The target is ribonuclease VapC from Cytophagales.

Target sequence: MGAEYLADTNAVIDLVLGRLPLVSAEWLDQRLDQQLVALSVITRIELLTKIEPATEYAFMQSFVQSVEVFPLDEPVVQQTIRLRQQHRIKLPDAIIAATALVHGLPLLTRNAADFQKITGLVVVDPHDPAQLPAR

Starting minibinder: QEEESEEELLRFTEEELEILEEKFPFLREQLRRSGGPGSPETRLRAILGRMRKFARELRKWLRAYEAAAAQ

Every structure here, and every gain, loss or tie in binding, is computed rather than measured.

## Design 1: K23A

The K23A variant is predicted to bind more strongly than the starting design. Binder K23, in helix 2, only grazes target T55, whereas A23 makes a backbone hydrogen bond to it. Nearby, binder P25 settles against target P53 and E56, and the backbone of binder F26 bonds to E56, although binder W61 leaves T55. Removing the long lysine probably lets this stretch of main chain approach the target. This design becomes the template for further substitutions.

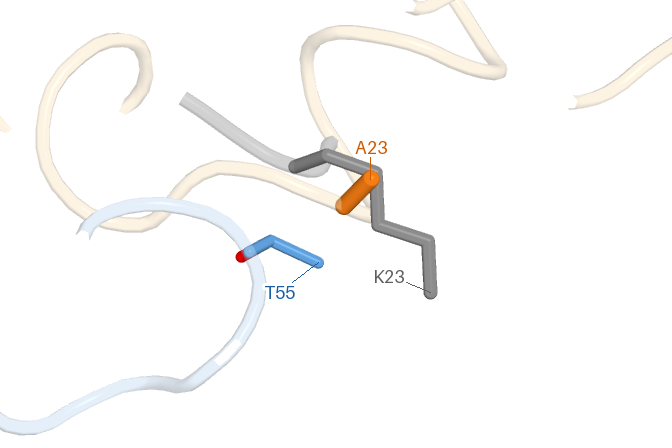
K23A beside target T55, with the old side chain gray, the new one orange and target residues blue. The close-ups each come from a single predicted structure, whose polar contacts are dashed; the text counts only contacts that most of the models share.

## Design 2: K53F

K53F gives a stronger predicted binder. The helix 5 lysine lies against target L32, D33 and F63 and hydrogen-bonds to S66 and the F63 backbone. Phenylalanine gives up those two bonds but extends the packing to target S66 and V67, keeping its backbone bond to D29. This largely nonpolar patch seems to suit a ring, and K53F joins the template.

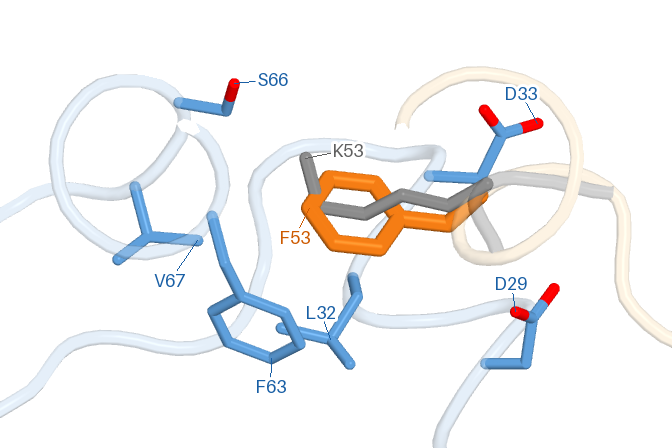
K53F among target D29, L32, D33, F63, S66 and V67.

## Design 3: F24L

With F24L, the binder is expected to bind far less strongly than the template. Binder F24 reaches from a loop to target T55, E56 and F59. The leucine variant cannot be placed reliably, so I can only infer that the broad aromatic face is needed to seat this loop. F24 stays.

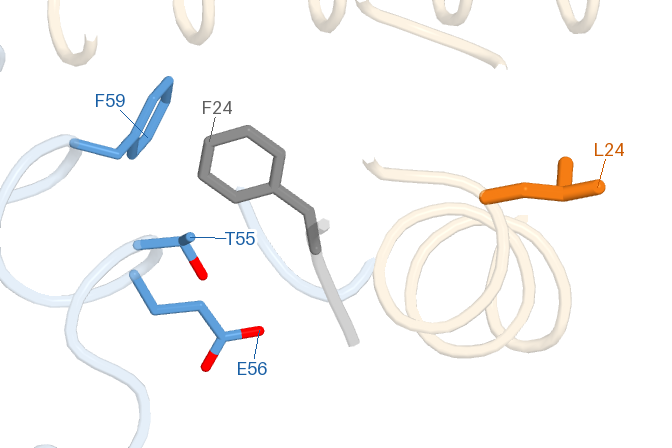
F24L laid onto the template's pose, with target T55, E56 and F59.

## Design 4: L58A

The L58A variant appears, in the model, to bind less strongly. Binder L58 in helix 5 rests on target F59, which alanine hardly reaches. Binder W61 picks up contact with F59, but binder A23 loses its bond to target T55, suggesting that the effect spreads beyond the shortened side chain. The template keeps leucine.

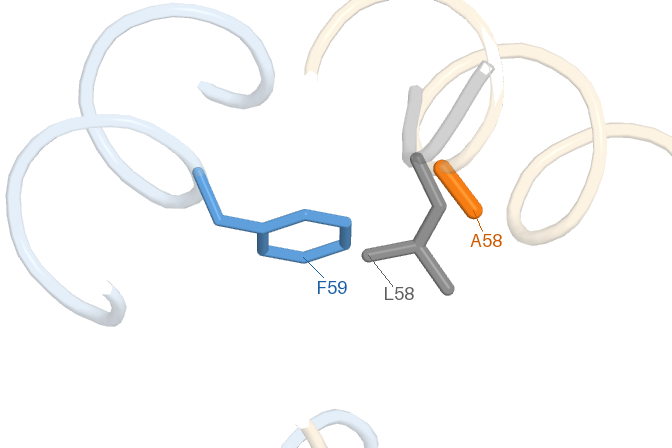
L58A beside target F59.

## Design 5: E57V

E57V leaves a much weaker predicted binder. Binder E57, also in helix 5, lies along target F59, S62 and F63 and hydrogen-bonds to S62 and S66. Valine cannot make those side-chain bonds, but with no trustworthy pose for the variant, the cause is uncertain. The substitution is dropped.

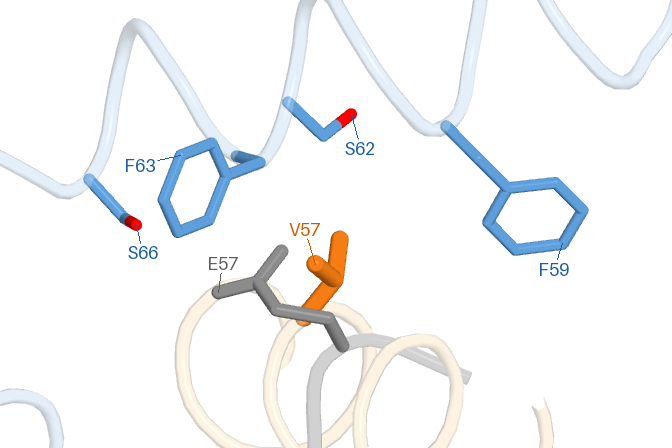
E57V with target F59, S62, F63 and S66.

## Design 6: F53L

If the template takes F53L, its computed binding weakens. Leucine still touches target L32, D33 and F63 but falls short of S66 and V67, and binder E57 and K60 lose their hydrogen bonds to S66. Hydrophobicity alone seems insufficient without the ring's reach, and F53 remains.

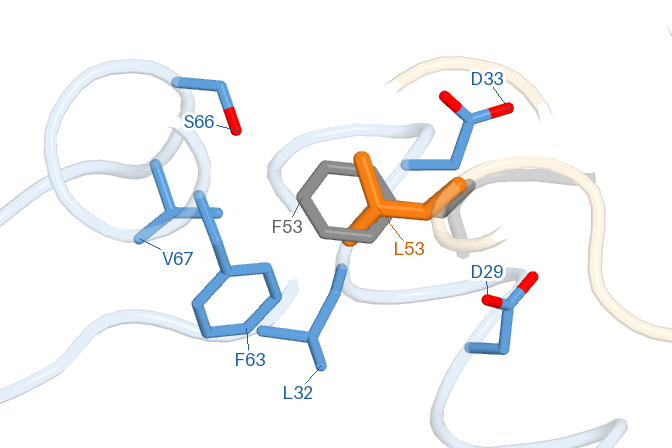
F53L among target D29, L32, D33, F63, S66 and V67.

## Design 7: R56K

The R56K variant is predicted to bind more strongly than the template. Both residues form a salt bridge from helix 5 to target D33, and the only other difference is that binder E57 no longer touches target F63. These contacts do not explain the gain. R56K is carried forward.

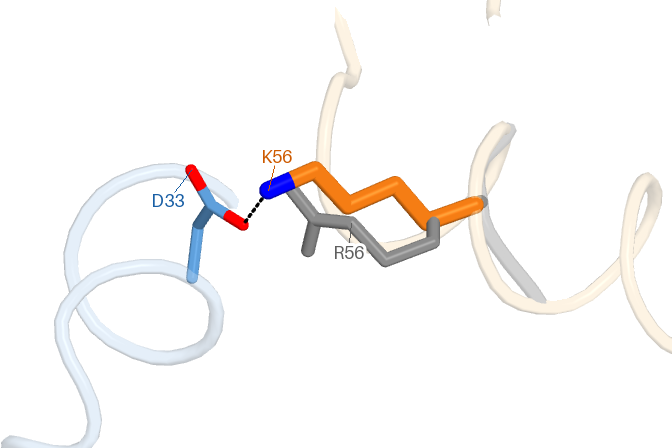
R56K beside target D33.

## Design 8: F24L

F24L, now alongside K56, leaves the binder far weaker in the prediction. The template's ring still covers target T55, E56 and F59, and again no dependable pose emerges with leucine. That supports a need for the ring's size or flatness, and F24 is retained.

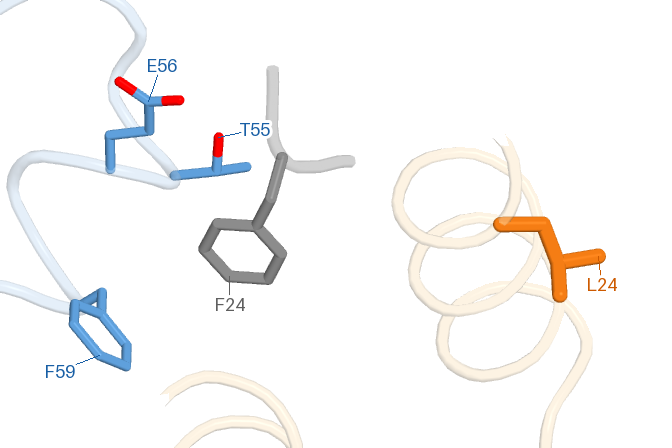
F24L superposed on the template's pose, near target T55, E56 and F59.

## Design 9: E57V

If the K56 template takes E57V, it is expected to bind about as strongly. Valine loses the hydrogen bonds to target S62 and S66 but keeps contact with F59 and S62 and adds F63. Packing may compensate here, so those bonds are not indispensable. The contacts do not show why the same substitution costs so much alongside binder R56. The template keeps E57.

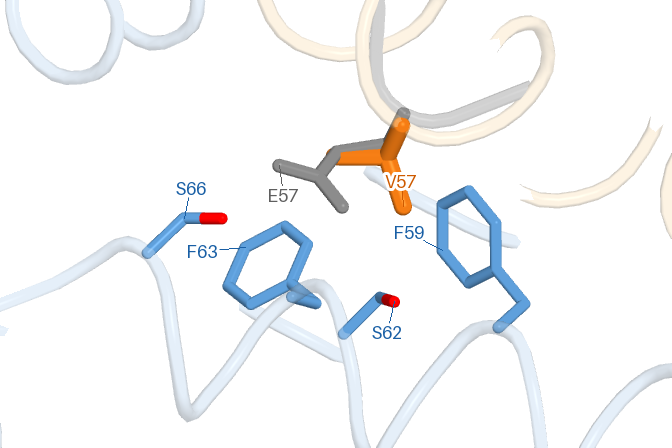
E57V facing target F59, S62, F63 and S66.

## Design 10: L58A

The L58A variant of this template is modelled as binding far less strongly. Alanine again all but loses target F59, and binder W61 again gains that contact without rescuing the design. Binder P25 also parts from target P53, and binder R33 from target R19. Leucine probably helps seat the wider interface, and it stays.

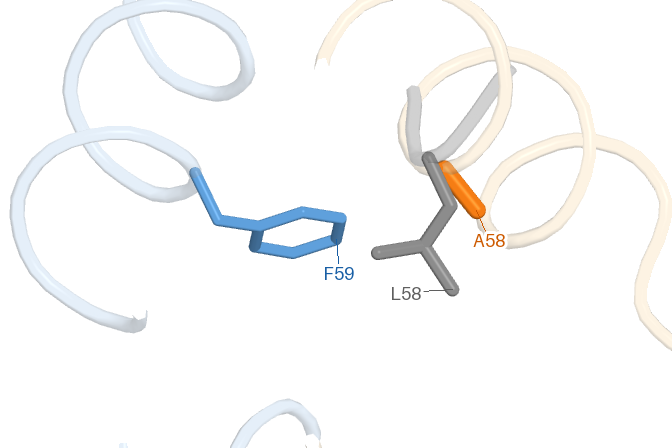
L58A opposite target F59.

## Design 11: F54Y

F54Y makes for a much weaker predicted binder. Binder F54 in helix 5 nestles against target V16 and F59, with its backbone bonded to D29. The variant has no reliable pose to inspect, but the added hydroxyl plausibly finds neither room nor a partner in this nonpolar site. It is not kept.

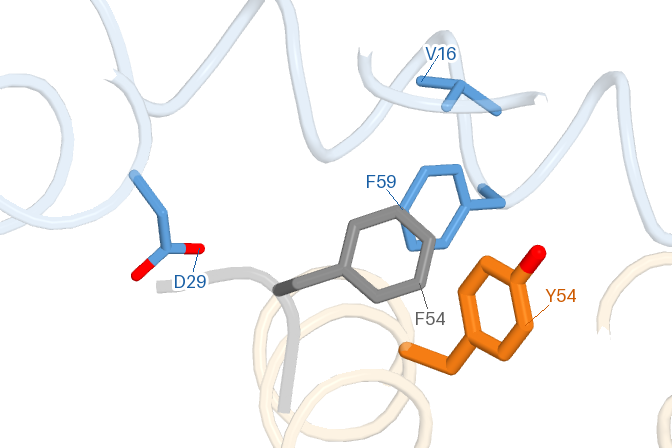
F54Y laid onto the template's pose, with target V16, D29 and F59.

## Design 12: F53K

With the reversion F53K, the binder is expected to bind less strongly. Lysine regains its hydrogen bond to target S66 but loses the ring's packing against S66 and V67, while binder K60 loses its own bond to S66. Neither lysine nor leucine reaches V67, which may be why both trail phenylalanine. F53 stays.

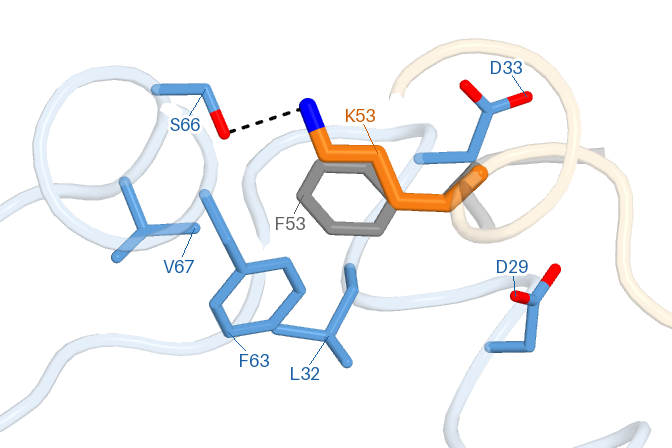
F53K among target D29, L32, D33, F63, S66 and V67.

## Design 13: R50M

The R50M variant appears, by calculation, to bind far less strongly. Binder R50 in helix 4 touches target L22 and forms a salt bridge with E26. With methionine the pose shifts: the new residue meets target V16, L17 and E56, and binder A23 and F24 lose their hold on target T55. Perhaps a long hydrophobic side chain here favors a different, poorer docking. The template is unchanged.

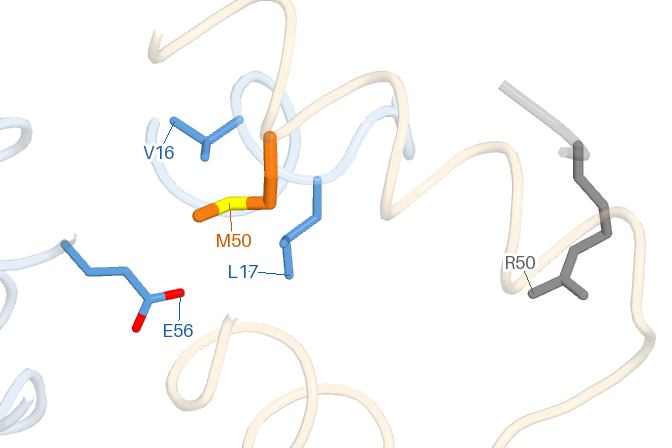
R50M with the old binder laid onto the new pose, near target V16, L17 and E56.

## Design 14: L58V

L58V leaves a weaker binder in the model. Valine scarcely meets target F59, and although binder F26 gains target L17 and M60, binder A23 and F24 come away from target T55. Like alanine, valine seems too short for this position, so L58 remains.

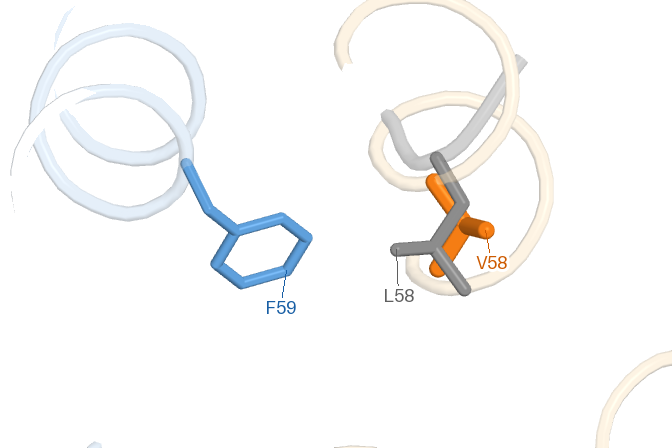
L58V beside target F59.

## Design 15: F54H

If the binder takes F54H, its predicted binding falls sharply. Histidine keeps the backbone bond to target D29, adds another hydrogen bond to it and touches L15, but abandons V16 and F59. Taken with tyrosine, this suggests that the site wants a wholly nonpolar ring. F54 is retained.

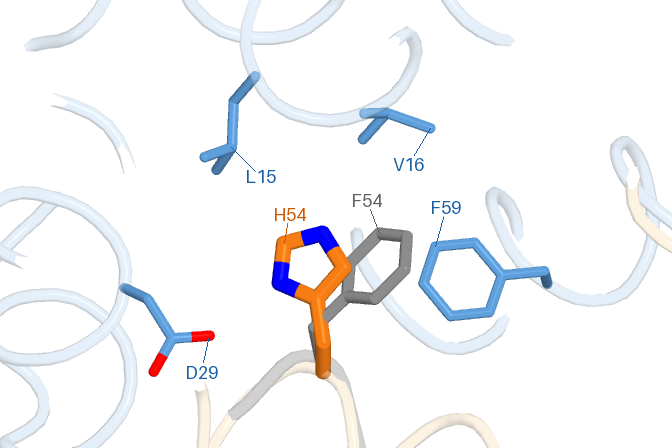
F54H with target L15, V16, D29 and F59.

## Design 16: R50S

The R50S variant is predicted to bind about as strongly as the template. Serine still touches target E26, without the salt bridge or the contact with target L22. The bridge therefore looks dispensable, and the R50M result more likely reflects adding methionine than removing arginine. The template keeps R50.

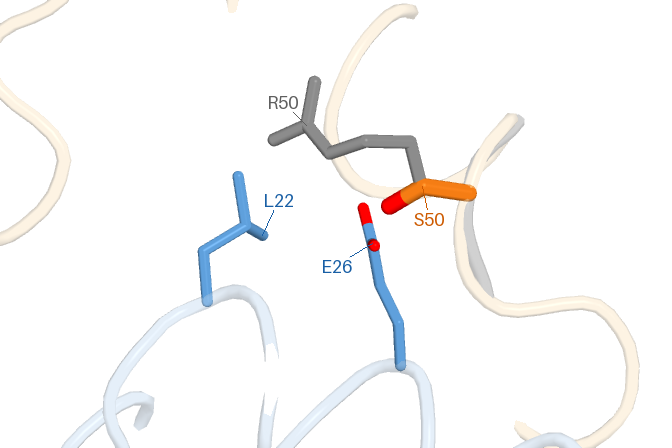
R50S beside target L22 and E26.

## What the target wants

The best design overall is K23A/K53F/R56K, predicted to bind far more strongly than the start, with a confidently modelled interface.

Final sequence: QEEESEEELLRFTEEELEILEEAFPFLREQLRRSGGPGSPETRLRAILGRMRFFAKELRKWLRAYEAAAAQ

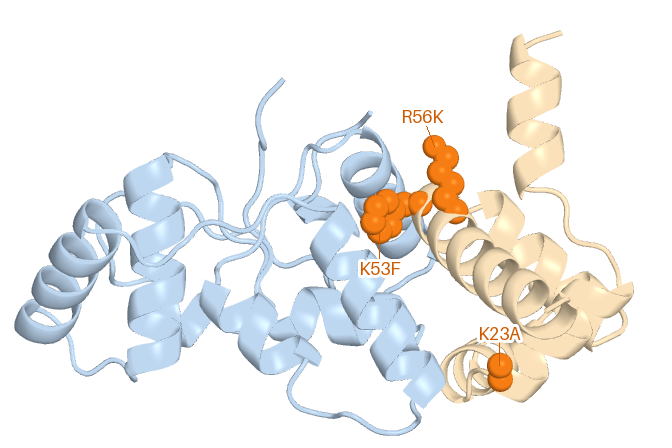
The final complex, with the target pale blue, the binder pale orange and the K23A/K53F/R56K side chains as orange spheres.

The predictions favor a hydrophobic core in which binder F24, F54 and L58 converge on target F59, while binder F53 covers target L32, F63 and V67. Phenylalanine is preferred at binder positions 24, 53 and 54, and the full length of leucine at 58. Backbone hydrogen bonds flank this core, from binder residues 52 to 54 to target D29, and from binder A23 and F26 to target T55 and E56, where a small residue at 23 appears to help.

Among the binder's polar positions, lysine is favored over arginine at 56, opposite target D33. Position 50 accepts arginine or serine, while glutamate is the safer choice at 57, since valine is tolerated in only one of two backgrounds. The predictions argue against shortening L58, replacing the ring at 24 or 53, adding polarity at 54, or putting methionine at 50.